The target is a phage tail assembly chaperone-like domain-containing protein from Pseudomonas.

Target sequence: MSYVQRDENGRIFGLYANRQEGFAEEWLDADDPELIAFGGEQLAVTERAWRDTALAAVVWLRDRHRDQQDLGGSTTLTAEQFQELLLYMQALRDWPQSEQFPEAEHRPVAPPWIAEQHP

Starting nanobody, numbered sequentially rather than by an antibody scheme: QVQLVESGGGSVQAGGSLRLSCAASGYIYSINMMAWFRQAPGKGDERVAVINILLGRTNYADSVKGRFTISQDNAKNTVYLQMNSLKPEDTALYYCASFEFRGGLFEITNWGQGTQVTVSS

Folding the sequences together gives this model.
């Protein structure tokens, strides 16, 4: 159950627990089809945006490793780490197709060593 | 942590225009909605304009409909407020807020410090 805010075309775009005087005063039941559709839409776009950002955050690691391989020297990531990176990136690409999508608690989990990497 | 920085305020004659910017930085991928608020001297806060960043949907206070436009530039992580046909009544500290979608609801999680707009007659 939520107080809803609509855009100038009458479409829902905001949901609040409490009345928002002047912009979200319309109350809808939890089983209202429009409310259900909006909630699902908002969760899905949120998870796709998160996924896109998570992918972008690690692409430099793949690019660095590829460049290091092309130069023929040693690589900063081990072969095992690079495989873990590619698996994570693939899990991110597949996130919207997962049976658990869009449940944030089931997002692909980054390998812990990624947090220690700095450009 | 998200940081919000407003800019673009200033003084203008009635009938003039200003464009405000709200630039977001930090952990910005948690932001789902942005709003502009204003606080006039001796008055409470008024929510002026709101945008659902991911869906692109907008809404305005009745007092500014047809004069103000909220928009976004995702490449710059910035939300704008174009203010046209300004009136002395629009004089206020303008500030932005960001929202996250938590538990099926939008909640404000960050505030900017504001930029002053003064409209003289």
């Amino acid at each position: 159950m939520s107080y809803v805010q609509r855009d100038e075309n009458g479409r829902i775009f905001g949901l609040y627990a409490n009345r928002q005087e002047g912009f979200a005063e319309e109350w809808l039941d939890a089983d209202d089809p429009e409310l259900i559709a909006f909630g699902g839409e908002q969760l899905a776009v949120t998870e796709r945006a998160w996924r896109d950002t998570a992918l972008a955050a690690v692409v430099w690691l793949r690019d660095r490793h590829r460049d290091q391989q092309d130069l023929g020297g040693s690589t900063t990531l081990t072969a095992e780490q690079f495989q873990e990176l590619l698996l994570y990136m693939q899990a991110l690409r597949d996130w919207p197709q997962s049976e658990q999508f869009p449940e944030a608690e089931h997002r692909p989990v980054a390998p812990p060593w990624i947090a220690e990497q700095h450009p | 942590q998200v940081q919000l920085v407003e800019s673009g305020g200033g003084s203008v004659q009635a009938g003039g225009s200003l464009r405000l910017s709200c630039a977001a930085s930090g952990y910005i991928y948690s932001i789902n909605m942005m709003a502009w608020f204003r606080q006039a001297p001796g008055k409470g806060d008024e929510r002026v304009a709101v945008i659902n960043i991911l869906l692109g949907r907008t809404n305005y206070a009745d007092s500014v409909k047809g004069r103000f436009t909220i928009s976004q530039d995702n490449a710059k992580n910035t939300v704008y407020l174009q203010m046209n046909s300004l009136k002395p009544e629009d004089t206020a500290l303008y500030y932005c807020a960001s929202f996250e979608f938590r538990g099926g609801l939008f909640e404000i999680t960050n505030w900017g410090q504001g930029t002053q707009v003064t409209v003289s007659s």

Every structure and every effect on binding described here is a computational prediction, not a measurement.

## Variant 1: positions 29 and 101

The binder takes leucine in place of Tyr29, which rests on target Thr53, and histidine in place of Phe101, which lies against target Leu15, Gln42 and Leu43. This variant is predicted to bind far more weakly than the starting design, which remains the baseline. It has no reliable placement on the target, so contacts cannot show which mutation is responsible.

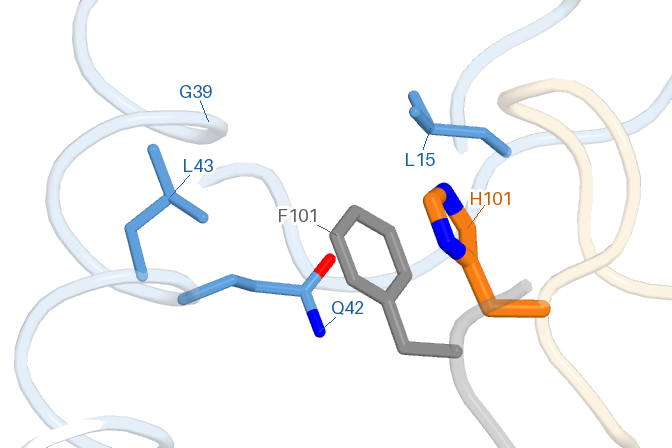
Histidine in place of Phe101 near target Leu15, Gln42 and Leu43, with the old side chain gray, the new one orange and target residues blue. Each close-up shows one of several predicted models, with close polar atoms joined by dashes; the text goes by what most predictions agree on, which may be fewer bonds.

## Variant 2: positions 105 and 106

In CDR3, isoleucine stands in place of Leu105 and tryptophan in place of Phe106. The leucine covers target Leu15, Tyr16 and Ala17. The phenylalanine sits between a target strand (Gly14 to Tyr16) and helix (Phe38, Gln42), with a backbone hydrogen bond to Leu15. The pair severely impairs predicted binding and is discarded. No dependable complex emerges; the branched isoleucine or the larger ring may disturb the fit along the strand.

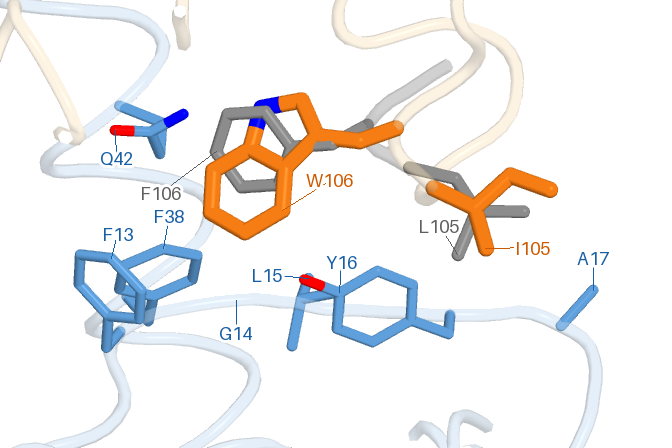
Isoleucine in place of Leu105 and tryptophan in place of Phe106, near target Leu15, Tyr16 and Phe38.

## Variant 3: positions 52 and 106

Tyrosine in place of Asn52 accompanies leucine in place of Phe106, the ring between strand and helix. Asn52, in CDR2, touches target Phe13 and hydrogen-bonds to its backbone and to target Gln42. The computed verdict is strongly detrimental, and the baseline stands. The binding geometry is uncertain, and the two effects cannot be separated.

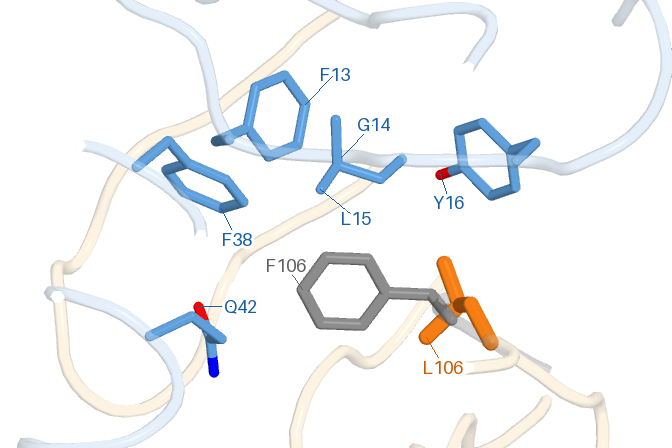
Leucine in place of Phe106, with the variant overlaid on the earlier design's pose, near target Leu15, Phe38 and Gln42.

## Variant 4: position 101

The sole mutation is leucine in place of Phe101, whose ring meets target Leu15, Gln42 and Leu43. It leaves the predicted hold looser and is dropped. The contacts are unresolved, but because leucine is also nonpolar, the ring's size or flatness probably matters.

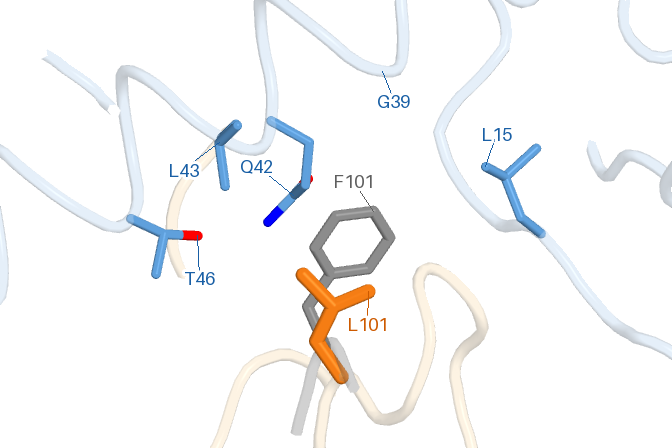
Leucine in place of Phe101, beside target Leu15, Gln42 and Leu43.

## Variant 5: positions 29 and 54

Glycine goes in place of both Tyr29, which touches target Thr53, and Leu54, which touches target Val45, Thr46 and Ala49. This binder is predicted to outperform the baseline, and both mutations are carried forward.

Gly29 only grazes target Ala49, Trp50 and Thr53, and Gly54 grazes Val45. Hydrogen bonds from binder Asn32 to target Gln42 and from binder Arg47 to target Gln20 disappear. These losses do not explain the gain, though smaller, more flexible residues might let the loops settle more easily beside the helix.

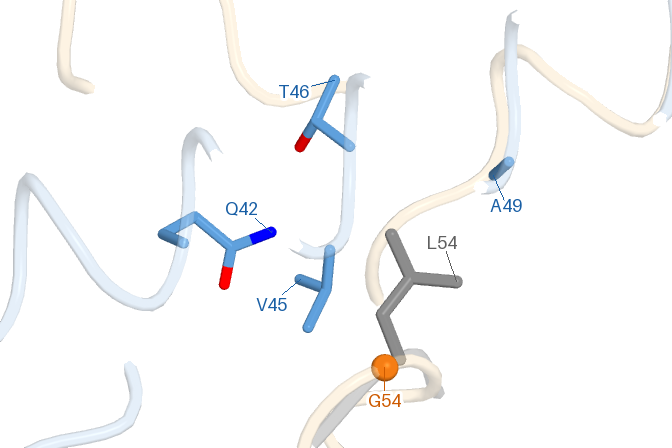
Glycine in place of Leu54, facing target Val45, Thr46 and Ala49.

## Variant 6: position 52

Arginine is introduced in place of Asn52, the hydrogen-bond partner of target Gln42 and the Phe13 backbone. The variant is expected to bind much more weakly than the baseline and is set aside. It finds no trustworthy docking position, perhaps because a long, charged side chain cannot fit where the short amide does.

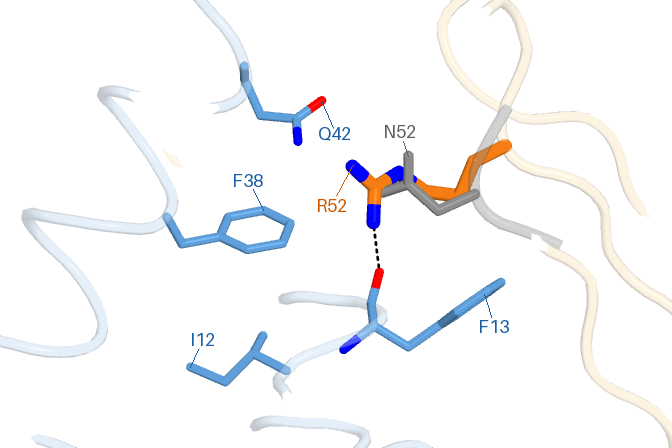
Arginine in place of Asn52, among target Phe13, Phe38 and Gln42.

## Variant 7: positions 33 and 52

Valine in place of Met33 is combined with glycine in place of Asn52. The methionine leans on target Phe13 and Tyr16, while the asparagine links target Phe13 and Gln42. Together the mutations sharply reduce modelled binding, and neither is kept. No clear arrangement results; shortening both side chains may leave Phe13 poorly covered.

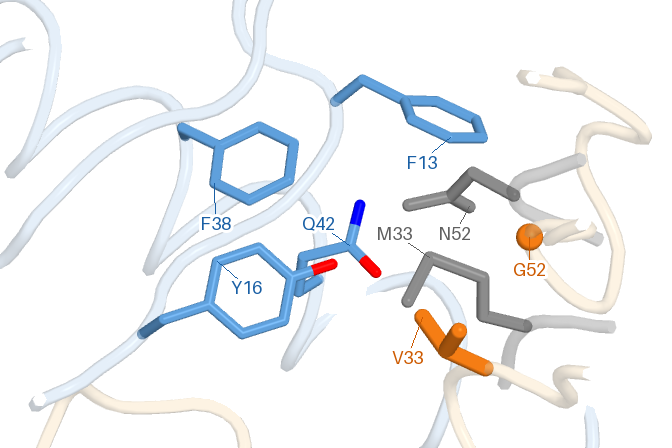
Valine in place of Met33 and glycine in place of Asn52, near target Phe13, Tyr16 and Gln42.

## Variant 8: positions 105 and 106

Tyrosine appears in place of both Leu105, which lies along target Leu15 to Ala17, and Phe106, which contacts target Gly14, Leu15, Phe38 and Gln42. The predicted effect is highly detrimental, so the baseline holds. The complex is too uncertain to interpret, although a hydroxyl could be hard to accommodate between strand and helix.

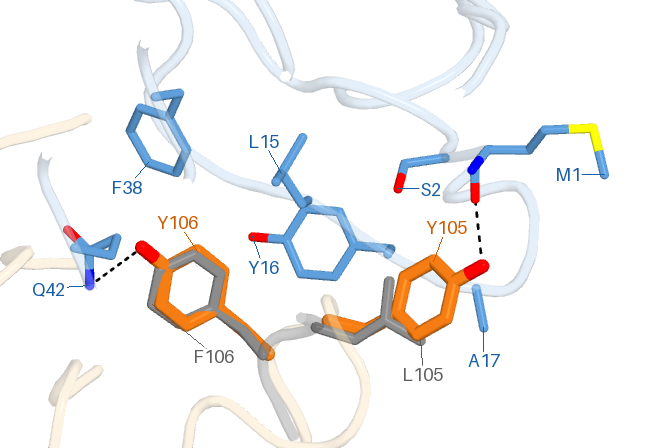
Tyrosine in place of both Leu105 and Phe106, near target Leu15, Tyr16, Phe38 and Gln42.

## Variant 9: position 101

Leucine in place of Phe101 returns on the glycine-bearing baseline, where the ring touches target Gln42 and Leu43. It leaves the computed grip far looser and is rejected. There is no reliable geometry to inspect, but a loss on both backgrounds suggests that this helix surface prefers the broad ring.

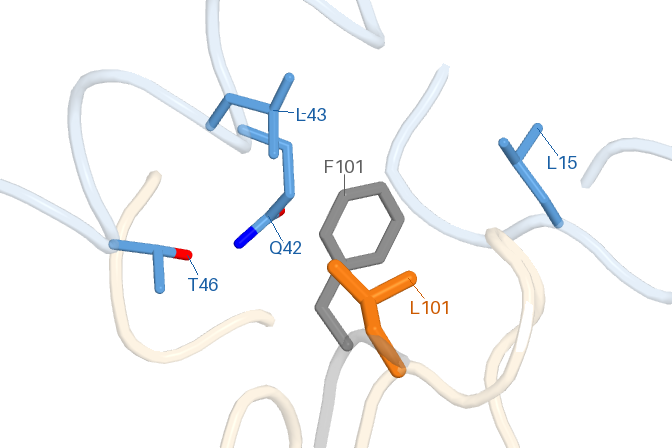
Leucine in place of Phe101, next to target Gln42, Leu43 and Thr46.

## Variant 10: positions 58 and 59

CDR2 receives asparagine in place of Thr58 and tyrosine in place of Asn59. Thr58 skims target Asp7, Glu8 and Phe13, while Asn59 touches Phe13 and hydrogen-bonds to the backbone of target Arg6. This binder is predicted to underperform the baseline and is not retained. Asn58 stays peripheral, and Tyr59 meets target Phe13 and Phe23 without the backbone bond. Aromatic contact may be poor compensation for that polar link.

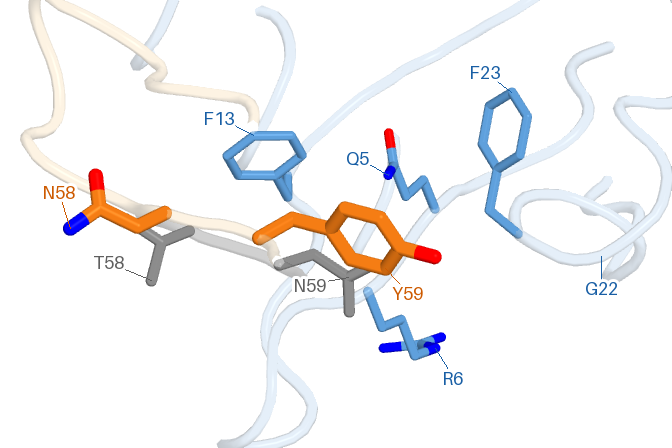
Asparagine in place of Thr58 and tyrosine in place of Asn59, near target Arg6, Phe13 and Phe23.

## Variant 11: positions 50 and 55

The mutations are glutamate in place of Val50, which touches target Phe13, and asparagine in place of Leu55, which touches target Phe38, Glu41 and Val45. The variant is predicted to bind more tightly and becomes the baseline.

Glu50 keeps the Phe13 contact and adds a hydrogen bond to target Gln5, while Asn55 retains only Val45. Target Asp7 gains a salt bridge with binder Arg57 and contact with binder Asn59. Meanwhile, binder Asn52 lets go of Phe13, and Arg57 stops resting on target Arg11. The new polar pairings plausibly explain the gain, but neither mutation can be credited alone.

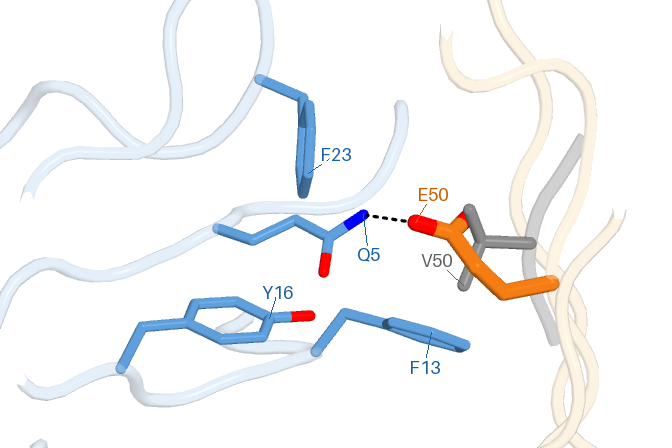
Glutamate in place of Val50, beside target Gln5, Phe13 and Tyr16.

## Variant 12: positions 27 and 105

Arginine in place of Tyr27, which has no lasting target contact, joins tyrosine in place of Leu105, which covers target Leu15 to Ala17. The pair leaves predicted binding about the same and is not adopted. Arg27 also lacks a steady partner. Tyr105 preserves the strand contacts, reaches target Ser2 and hydrogen-bonds to the backbone of target Met1, without evident benefit. Its apparent tolerance points to Tyr106 as the likelier liability in variant 8.

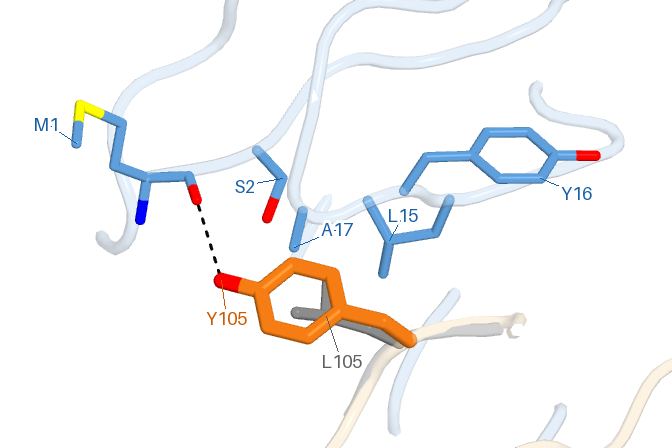
Tyrosine in place of Leu105, near target Met1, Ser2 and Leu15 to Ala17.

## Variant 13: positions 52 and 57

Histidine in place of Asn52, now bonded only to target Gln42, comes with methionine in place of Arg57. The arginine pairs with target Asp7, hydrogen-bonds to the Ile12 backbone and lies on Phe13, close to the like charge of target Arg11. The mutations loosen the modelled hold and are dropped. His52 trades Gln42 for a bond to the Phe13 backbone and contact with Phe13 and Phe38, while Met57 keeps only Phe13. The lost polar links probably outweigh the added contacts.

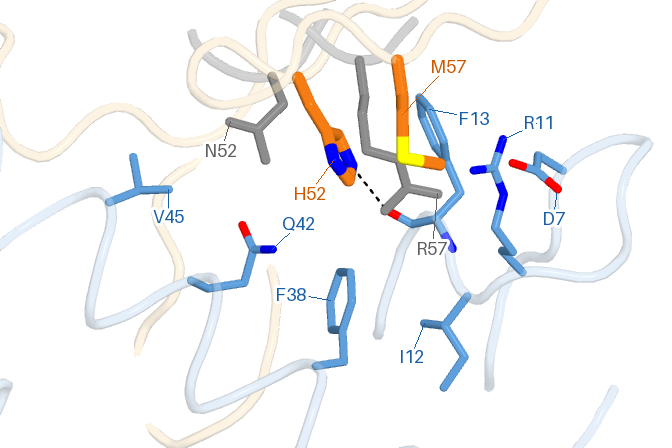
Histidine in place of Asn52 and methionine in place of Arg57, near target Asp7, Ile12, Phe13 and Gln42.

## Variant 14: positions 52 and 101

Tyrosine in place of Asn52 is paired with leucine in place of Phe101. Both original residues engage target Gln42, and the ring also meets Leu43. This binder is expected to fall short of the baseline, which stays. Tyr52 shifts to target Phe13 and its backbone, Leu101 loses Leu43, and binder Phe106 parts from target Phe38 and Gln42. A poorer fit against the helix is the likely cause.

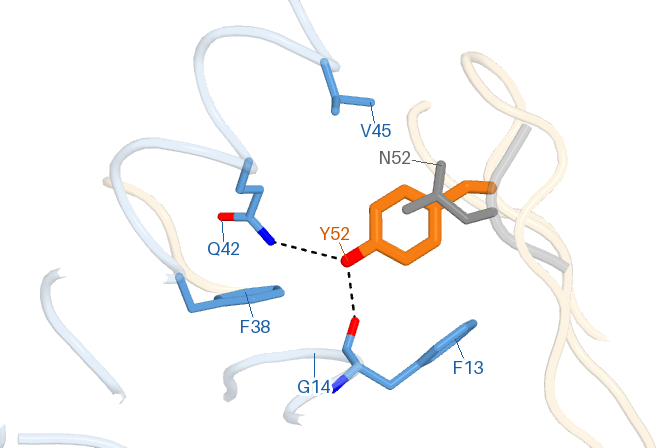
Tyrosine in place of Asn52, among target Phe13, Phe38 and Gln42.

## Variant 15: positions 57 and 59

Leucine stands in place of Arg57 and glutamine in place of Asn59. Both original residues contact target Asp7 and Phe13, and they bond to the target backbone at Ile12 and Arg6, respectively. The computed result is a large loss for binding, and the baseline is unchanged. Gln59 preserves the asparagine's contacts, whereas Leu57 merely rests on target Arg11 and Phe13. Binder Phe99 and Phe106 lose target Tyr16, though new contacts form elsewhere. Losing the arginine's salt bridge and hydrogen bond is a plausible cause, but it is not tested alone.

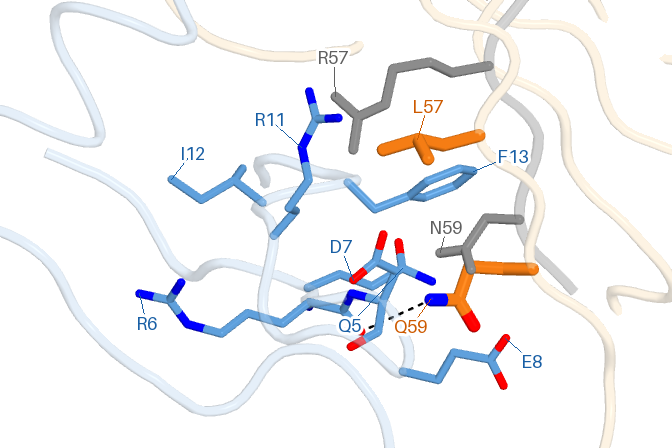
Leucine in place of Arg57 and glutamine in place of Asn59, near target Arg6, Asp7, Arg11 and Phe13.

## Variant 16: position 32

CDR1 takes isoleucine in place of Asn32, which hydrogen-bonds to target Thr46. The variant is predicted to bind more tightly and becomes the baseline. Ile32 nestles against Thr46, and binder Phe106 regains close contact with target Leu15. Threonine offers a methyl group as well as a hydroxyl, so nonpolar contact may be worth more here than a hydrogen bond that competes with water.

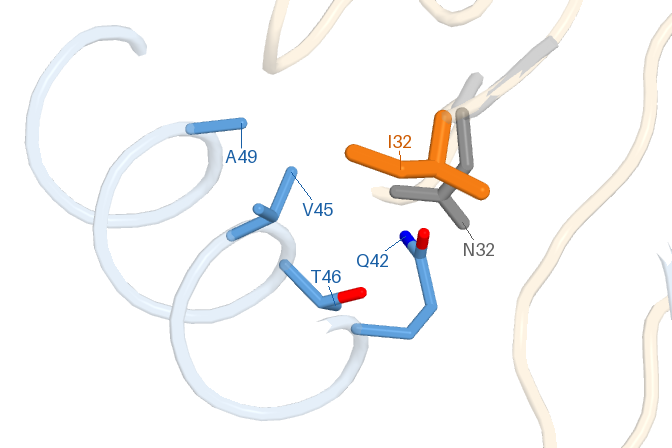
Isoleucine in place of Asn32, facing target Gln42, Val45 and Thr46.

## Variant 17: positions 59 and 106

Aspartate in place of Asn59, which touches target Asp7 and Phe13, accompanies tryptophan in place of Phe106, which spans target Gly14 to Tyr16, Phe38 and Gln42. The pair greatly impairs predicted binding and is discarded. Asp59 bonds to target Gln5 but leaves Asp7, and the salt bridge from binder Lys65 to target Glu8 breaks. Trp106 keeps the backbone bond to Leu15 but loses the helix. Repulsion near the acidic loop, an oversized ring, or both may be responsible.

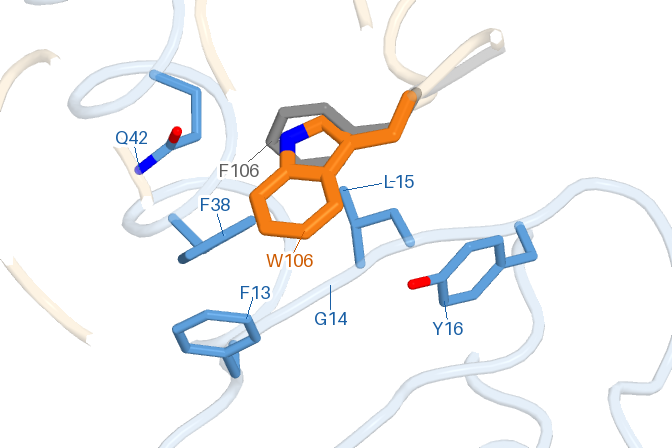
Tryptophan in place of Phe106, near target Phe13 to Tyr16, Phe38 and Gln42.

## What the predictions favor

The best design carries glycine in place of Tyr29 and Leu54, isoleucine in place of Asn32, glutamate in place of Val50 and asparagine in place of Leu55. It is predicted to bind far better than the starting design, with moderate confidence in the modelled interface.

Final sequence: QVQLVESGGGSVQAGGSLRLSCAASGYIGSIIMMAWFRQAPGKGDERVAEINIGNGRTNYADSVKGRFTISQDNAKNTVYLQMNSLKPEDTALYYCASFEFRGGLFEITNWGQGTQVTVSS

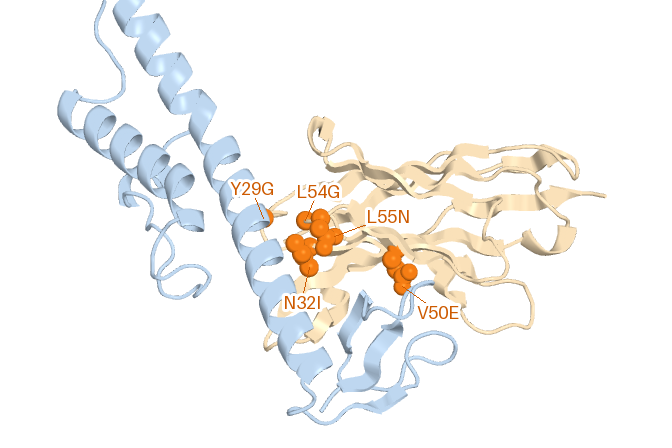
The whole final complex, with the target pale blue, the binder pale orange and side chains that differ from the start as orange spheres.

In CDR3, the predictions favor phenylalanine at 101, against target Gln42 and Leu43, and at 106, bridging strand and helix. Leucine alone at 101 is unfavorable. Every variant with leucine, tyrosine or tryptophan at 106 fares much worse, though each carries a second mutation. Position 105 appears to accept either leucine or tyrosine along the strand.

Around target Phe13, the favored binder residues are mostly polar: Glu50 for target Gln5, a compact Asn52 for Gln42, Arg57 for Asp7 and the Ile12 backbone, and a neutral Asn59 beside Asp7. Variants that resize position 52, make 57 nonpolar, or put tyrosine or aspartate at 59 all lose predicted affinity, although only arginine at 52 is tested alone.

Farther along the target helix, the predictions favor nonpolar isoleucine at binder position 32, glycines at 29 and 54 as a pair, and asparagine at 55 in company with Glu50. Bulk at 29 and 54 appears dispensable, and new contacts are best avoided when they cost the CDR3 rings their fit or Arg57 its polar partners.